Side-chain replacements in a minibinder against a bacterial plasmid stabilisation system protein

The target is a bacterial plasmid stabilisation system protein.

Target sequence: MSYKVITSSETVRDIEEAVFYKEGLGVYPENVVNFKQAVVSTIRKLVDSPKIGANLSARIDEETEIKYSVIDDYILFYEIEADTVKVLRLLPAKTNWMNTILKYL

Starting binder sequence: QTELDVQGGADEIDARYLIAYLYVSTSAAQVRTEEDAERLVELMRELVEEVGESEEERELGRRVFDVALREELGDEAADYFMRRLQ

Co-folded model of the target and the binder:
């Protein structure tokens, strides 16, 4: 069964910031393209198999239904509500993403 | 997080539009030749049908393409591609 995937406005901005940051580092243009393609690939997997993603509760000392997937040096956070997947944020793995994600717990 | 009034009534969007945006953005960034440009037009025609069954949905898809094209190629090229899509 396919899931409806809904993306928060915050996630859209997170993607834009990630792209802007990577462009600013002077990385090769194909690396930015590859990152965008990885984002697409991950979201497509959420359409079909969102339950395969990792459980945030296994990584932090909190009970939560939030799941995550790693995309390059970023973490995509999402949750499953019935047949809908809500993509919450895309945050750099090496930042204090916990502080940002707290409002969703 | 700031007040997200840009959300103008879209606190959340269907990920189909995000996927379409990213496909057009990546394809536009790789345009080098006239053949690449033709492929981009073909991609957008396919995506517009994929993102929506209603004209309202297809119009939103086209607005998403317009944003991606202007970001990657500038206004003149974006106008060209948008005319080709019409």
């Amino acid at each position: 069964m396919s899931y409806k995937v809904i993306t928060s406005s915050e996630t859209v901005r997170d993607i834009e910031e990630a792209v802007f940051y990577k462009e600013g580092l002077g990385v090769y243009p194909e690396n930015v393209v590859n990152f965008k393609q990885a984002v697409v690939s991950t979201i497509r997997k959420l359409v079909d198999s969102p339950k395969i993603g990792a459980n945030l509760s296994a990584r932090i000392d909190e009970e939560t239904e939030i799941k995550y997937s790693v995309i390059d040096d970023y973490i995509l956070f999402y949750e499953i509500e019935a047949d809908t997947v809500k993509v919450l944020r895309l945050l750099p793995a090496k930042t204090n993403w916990m502080n940002t994600i707290l409002k969703y717990l | 997080q700031t007040e997200l009034d840009v959300q103008g009534g879209a606190d959340e969007i269907d990920a189909r539009y995000l996927i379409a945006y990213l496909y057009v953005s990546t394809s536009a960034a790789q345009v080098r030749t006239e053949e690449d440009a033709e492929r981009l037009v073909e991609l957008m025609r396919e995506l517009v049908e994929e993102v929506g069954e209603s004209e309202e949905e297809r119009e939103l898809g086209r607005r998403v393409f317009d944003v991606a094209l202007r970001e990657e190629l500038g206004d003149e090229a974006a106008d060209y591609f948008m005319r080709r899509l019409q």

All structures and binding effects described here are predicted by computation, and none has been measured in a lab.

The first candidate is T26A, in the binder's second helix, where Thr26 rests against target Val33 and Lys36. Computed binding goes up sharply, and this becomes the working design. Ala26 keeps both contacts, while target Arg44 trades a hydrogen bond with binder Tyr23 for a salt bridge with binder Glu50. Alanine suits a helix better than beta-branched threonine, which may help this segment settle against the target.

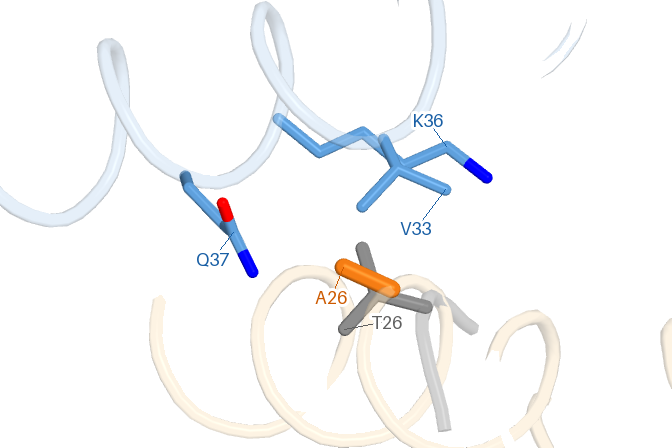
T26A beside target Val33, Lys36 and Gln37, with the old side chain in gray, the new one in orange and target residues in blue. Only one of the repeated predictions is pictured each time, with dashes for its possible hydrogen bonds; only those that persist from model to model count as bonds in the text.

Next is Q1N, at the binder's N-terminus, where Gln1 only grazes target Glu16. Predicted affinity is about the same, so the working design keeps Gln1. The shorter asparagine has no lasting contact, and there was probably little to lose.

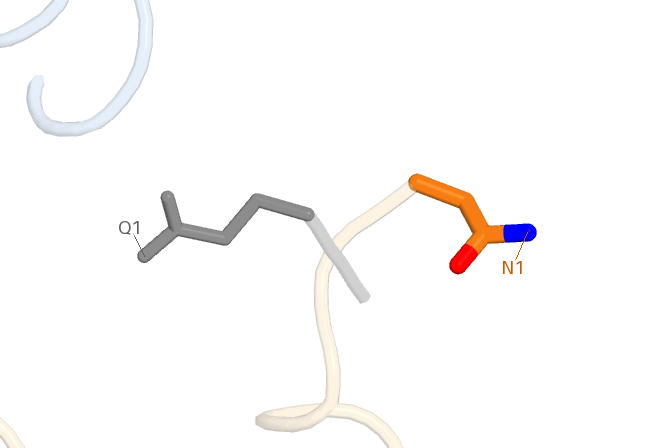
Q1N, with the old binder laid onto the new pose and no target residue close enough to draw.

A26G removes the methyl group that binder Ala26 sets against target Val33 and Lys36. The modelled interaction gets weaker, and alanine stays. Glycine hardly reaches either residue, and its flexibility probably makes the helix less stable too.

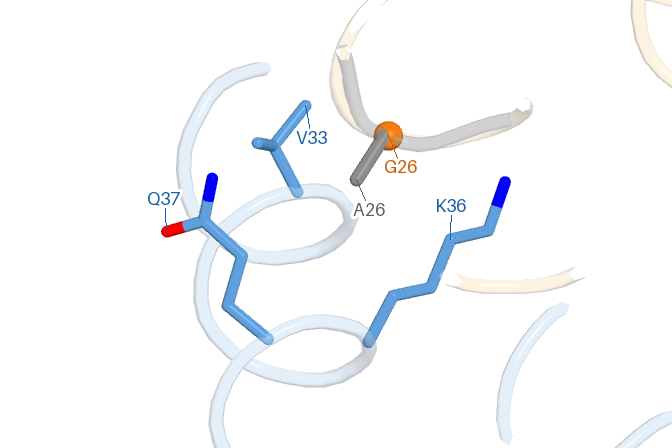
A26G with target Val33, Lys36 and Gln37.

A15P replaces a second-helix alanine that touches target Val5 and shares a backbone hydrogen bond with it. Predicted affinity falls steeply. Pro15 still touches Val5, and binder Ile13 picks up target Val12, but the hydrogen bond is gone. Proline has no backbone NH to donate, which is the likely cause.

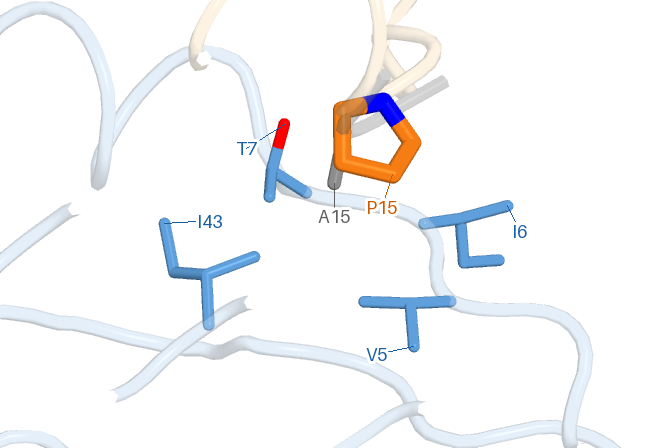
A15P with target Val5, Ile6, Thr7 and Ile43.

In L22I, the binder leucine lying against target Lys36, Val39 and Val40 becomes its isomer. By the model, this candidate is much less likely to bind. Ile22 gains target Ile15 but loses Val39, and other contacts slip, including the backbone hydrogen bond between binder Asp11 and target Ser9. Branching closer to the backbone seems to change how the helix sits on this hydrophobic patch.

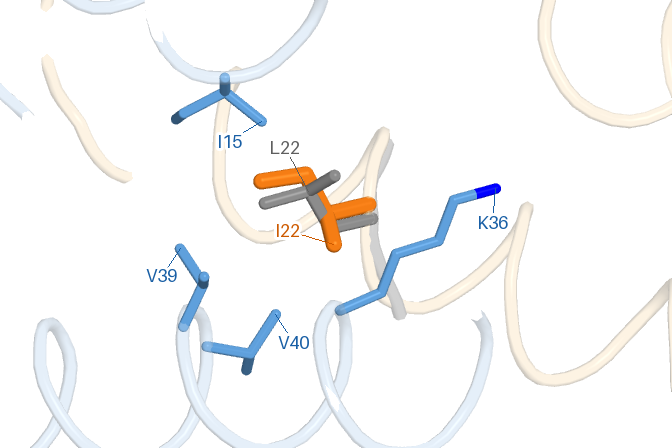
L22I among target Ile15, Lys36, Val39 and Val40.

S25Y puts an aromatic ring where binder Ser25 hydrogen-bonds to target Lys36. The predicted effect is strongly negative. Tyr25 lies against target Val19 and Lys36, but the hydrogen bond disappears, as does binder Leu22's contact with that lysine. A small polar partner appears to suit Lys36 better than a bulky one.

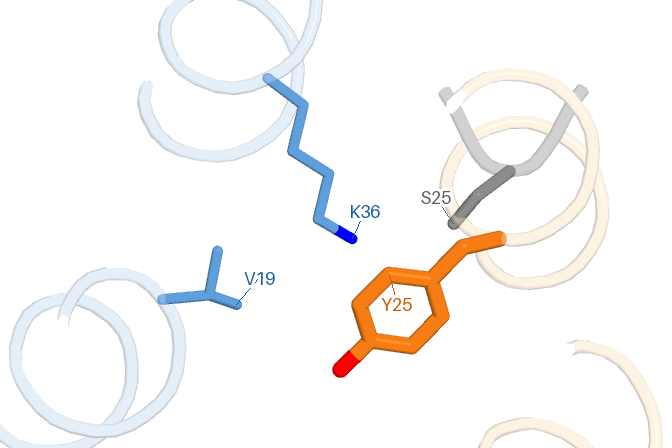
S25Y next to target Val19 and Lys36.

T2N alters binder Thr2, a loop residue in faint contact with target Glu16. Computed binding holds about level, and threonine is retained. Asn2 brushes target Val12 and Glu16, apparently too lightly to matter.

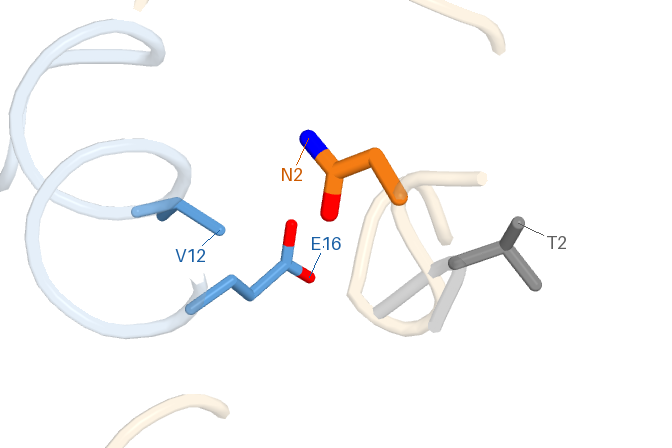
T2N with target Val12 and Glu16.

A15Y enlarges binder Ala15, the backbone partner and side-chain neighbour of target Val5. The modelled interaction gets much weaker. Tyr15 keeps the hydrogen bond and extends to target Ile43 and Val47, while target Val40 loses binder Tyr23 and meets binder Ile19 instead. The ring may be shifting the helix, so extra contacts need not mean a better fit.

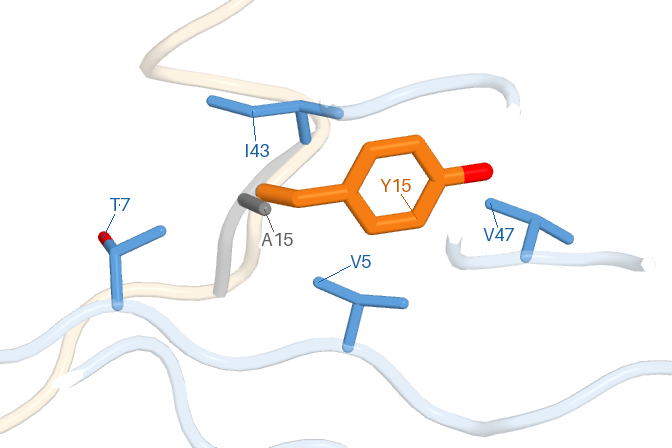
A15Y with target Val5, Thr7, Ile43 and Val47.

D36E lengthens an acidic side chain in the binder's third helix that has no regular partner on the target. The predicted effect is roughly neutral, and the working design stands. Glu36 finds no partner either, which fits a conservative replacement outside the interface.

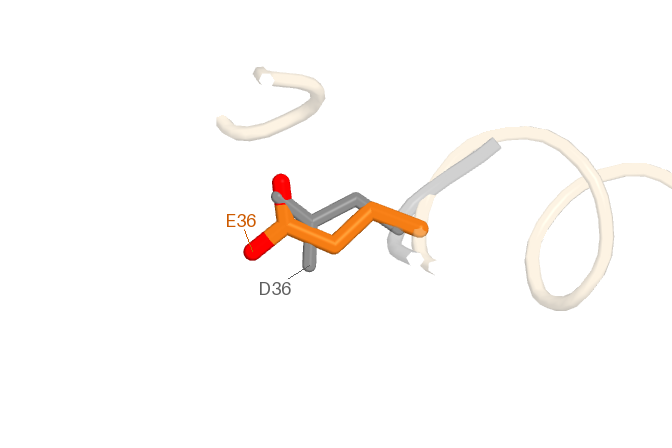
D36E, with no target residue near enough to draw.

E12D shortens binder Glu12, a loop residue leaning on target Ile6. Predicted affinity hardly moves, so the replacement is not kept. Asp12 touches target Ile6, Thr7 and Ser8 and forms a salt bridge with Lys86, but binder Asp11 loses its backbone pairing with target Ser9. The gains and the loss may cancel.

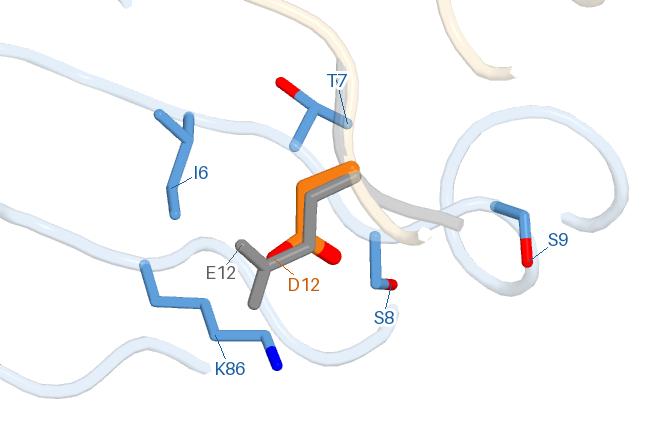
E12D with target Ile6, Thr7, Ser8, Ser9 and Lys86.

T2R/I13E changes both binder Thr2, which skims target Glu16, and binder Ile13, whose backbone hydrogen-bonds to target Thr7. Computed binding goes down. Arg2 still only skims Glu16, Glu13 preserves the backbone bonding, and binder Leu4 now meets Glu16. Placing a charge near the target's hydrophobic Val12 could be costly, but the effects of the two replacements cannot be separated.

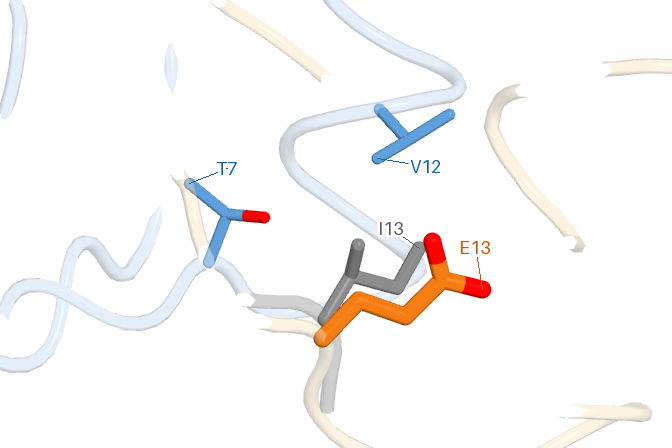
I13E beside target Thr7 and Val12.

Q1H/A15I combines replacements at binder Gln1, lightly touching target Glu16, and binder Ala15, paired with target Val5. The model makes this candidate far less likely to bind. His1 has no stable contact. Ile15 keeps the backbone bond and adds target Thr7 and Ile43, while binder Leu18 loses Thr7. Crowding at position 15 would agree with the tyrosine result, although A15I is not tested alone.

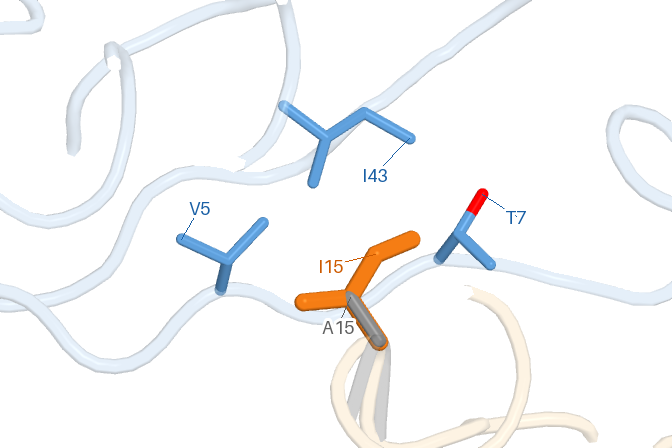
A15I with target Val5, Thr7 and Ile43.

E50K reverses the charge of Glu50, in the binder's third helix, which forms a salt bridge with target Arg44. Predicted affinity falls. Lys50 puts a positive charge near the arginine, and since no other contact changes, swapping attraction for repulsion is the likely explanation.

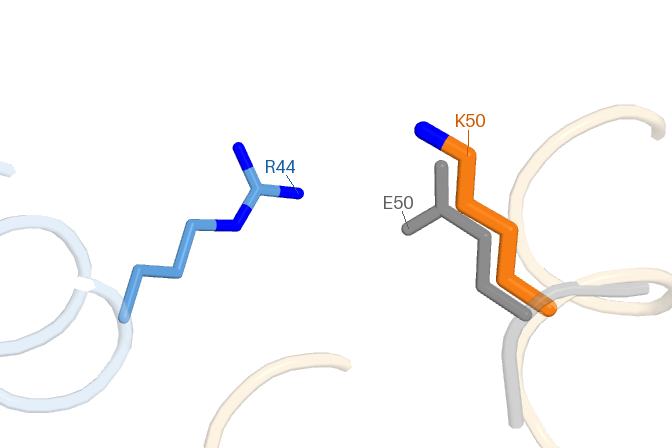
E50K near target Arg44.

Q1P/L18F replaces binder Gln1, at the edge of target Glu16, and binder Leu18, nestled against target Thr7, Ile15 and Ile43. Computed binding drops a long way. Pro1 makes no lasting contact, and Phe18 keeps Ile15 but exchanges Thr7 and Ile43 for target Val12. The flat ring may fit poorly in leucine's space, though a contribution from the proline cannot be excluded.

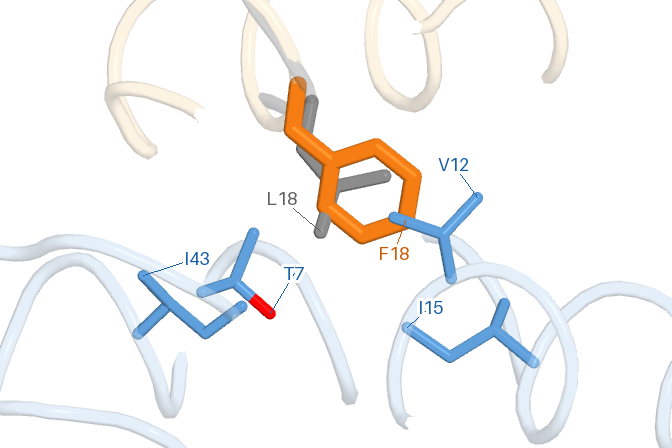
L18F among target Thr7, Val12, Ile15 and Ile43.

I19M puts a longer, more flexible side chain in place of binder Ile19, which touches target Ile43. The modelled interaction is about as strong as before, and isoleucine stays. Met19 spans target Val40, Ile43 and Arg44. The position seems to accept either hydrophobic residue, and the contacts do not explain why the wider reach brings no gain.

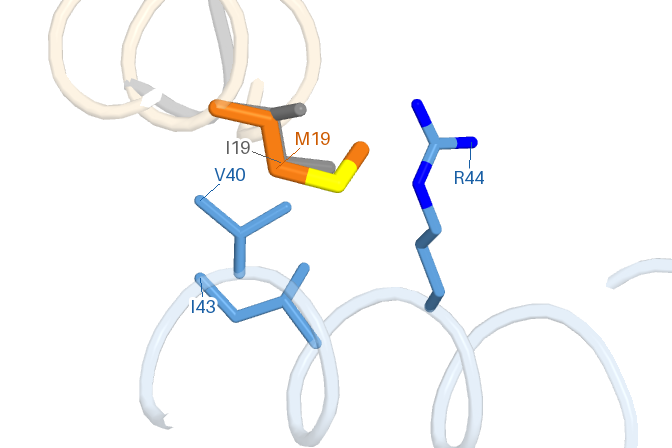
I19M with target Val40, Ile43 and Arg44.

Q1R introduces a positive side chain where binder Gln1 just reaches target Glu16. Computed binding is essentially unchanged, leaving the working design as it is. Arg1 makes the same glancing contact and no salt bridge, perhaps because the chain end is too mobile to hold one.

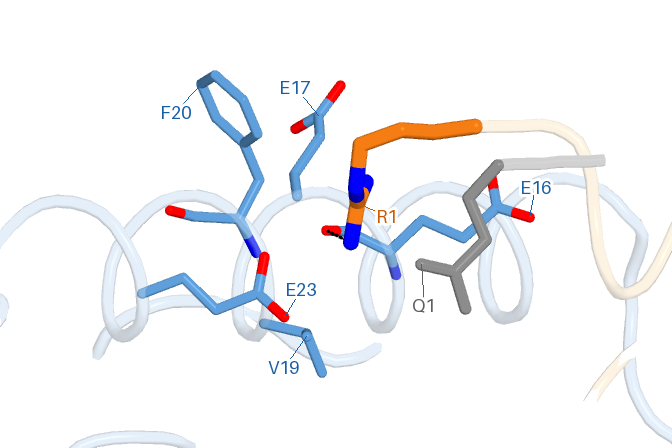
Q1R with target Glu16, Glu17, Val19, Phe20 and Glu23.

E12P/Y23A replaces binder Glu12, which lies on target Ile6, and binder Tyr23, which covers target Val40 and Arg44. The predicted effect is positive, and both replacements join T26A in the working design. Pro12 stays on Ile6, whereas Ala23 scarcely reaches Val40. In the binder's loop, Ile13 now nestles against target Thr7, which binder Leu18 leaves, and Asp11 meets target Ser8 and bonds to the Ser9 backbone through its side chain instead of its own backbone. Proline may stiffen the loop in a useful shape, and alanine may favor the helix, but neither can be credited alone.

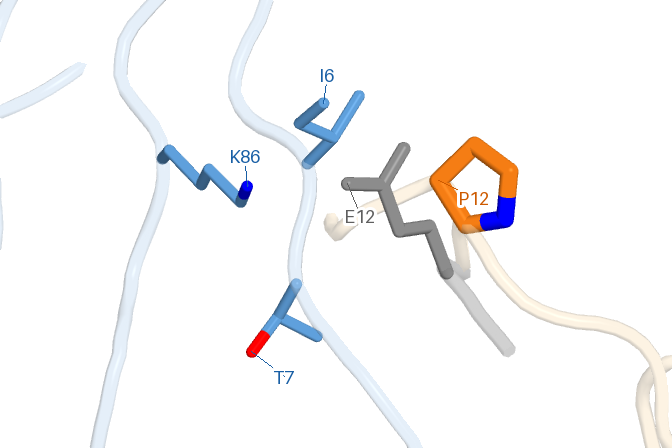
E12P with target Ile6, Thr7 and Lys86.

L4M/L22E changes two binder leucines. In the working design, Leu4 touches target Val12, and Leu22 sits among target Ile15, Lys36, Val39 and Val40. This candidate is much less likely to bind, by the model. No reliable bound arrangement emerges, so there are no new contacts to interpret. Burying a carboxylate in a largely hydrophobic patch is a plausible cause, although the role of Met4 is unresolved.

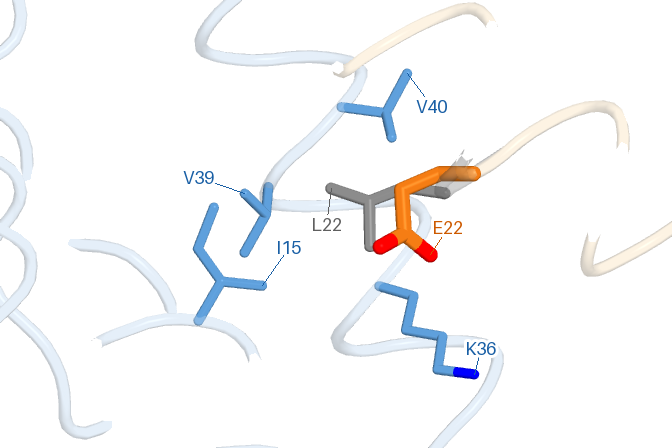
L22E with target Ile15, Lys36, Val39 and Val40.

E3F replaces Glu3 in the binder's first helix. That glutamate touches target Glu16 and hydrogen-bonds to it through the binder backbone, bringing two negative charges close together. Predicted affinity rises, and the replacement is carried forward. Phe3 rests on target Val12 and binder Leu4 gains target Arg13, while binder Asp11 gives up its contacts with target Ser8 and Ser9. The benefit probably comes from relieving repulsion while adding hydrophobic contact.

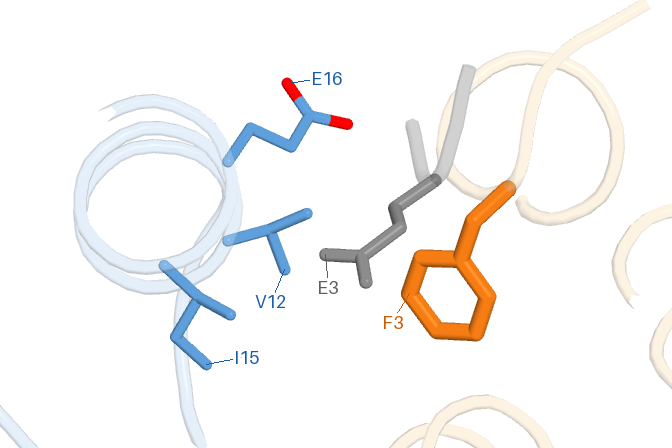
E3F beside target Val12, Ile15 and Glu16.

The best design overall is E3F/E12P/Y23A/T26A, with a confidently predicted interface and computed binding far above that of the start.

Final binder sequence: QTFLDVQGGADPIDARYLIAYLAVSASAAQVRTEEDAERLVELMRELVEEVGESEEERELGRRVFDVALREELGDEAADYFMRRLQ

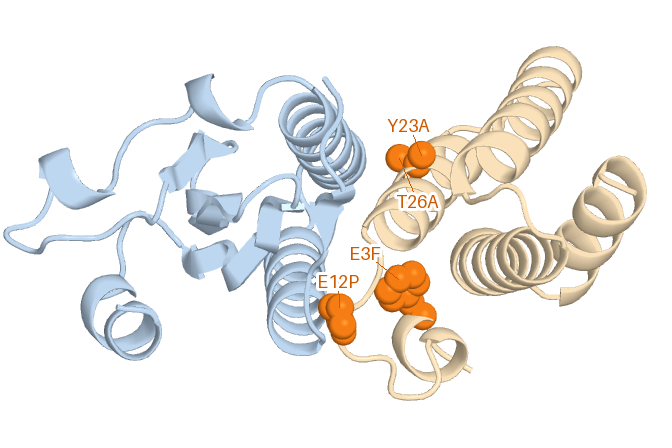
The final complex, with the target in pale blue, the binder in pale orange and the side chains that differ from the start as orange spheres.

For this target, the predictions favor a binder that pairs with the backbone near the target's N-terminus and lays a closely fitting helix on the neighbouring hydrophobic surface. Binder Ile13 and Ala15 supply the backbone hydrogen bonds, to target Thr7 and Val5, and position 15 does best with a small side chain and a free NH. Binder Leu18, Ile19 and Leu22 together cover target Ile15, Val39, Val40 and Ile43. Leucine is favored at 22 and, on less direct evidence, at 18, while 19 also accepts methionine.

Around that core, the model prefers a small hydrogen-bonding serine at binder position 25 and alanine at 26, both against target Lys36. Binder Glu50 and Glu72 offer negative charges to target Arg44 and Lys36, though only Glu50 is tested. Hydrophobic Phe3 and Leu4 on the binder cover target Val12, and binder Pro12 and Ala23 are favored as a pair. Single replacements at binder positions 1, 2 and 36 make little predicted difference.

The predictions argue against proline or bulk at binder position 15, beta-branching at 22 or 26, a large ring at 25, glycine at 26, and like charges facing target Glu16 or Arg44. More tentatively, because the evidence comes from paired replacements, they also discourage phenylalanine at 18 and acidic side chains at 13 or 22.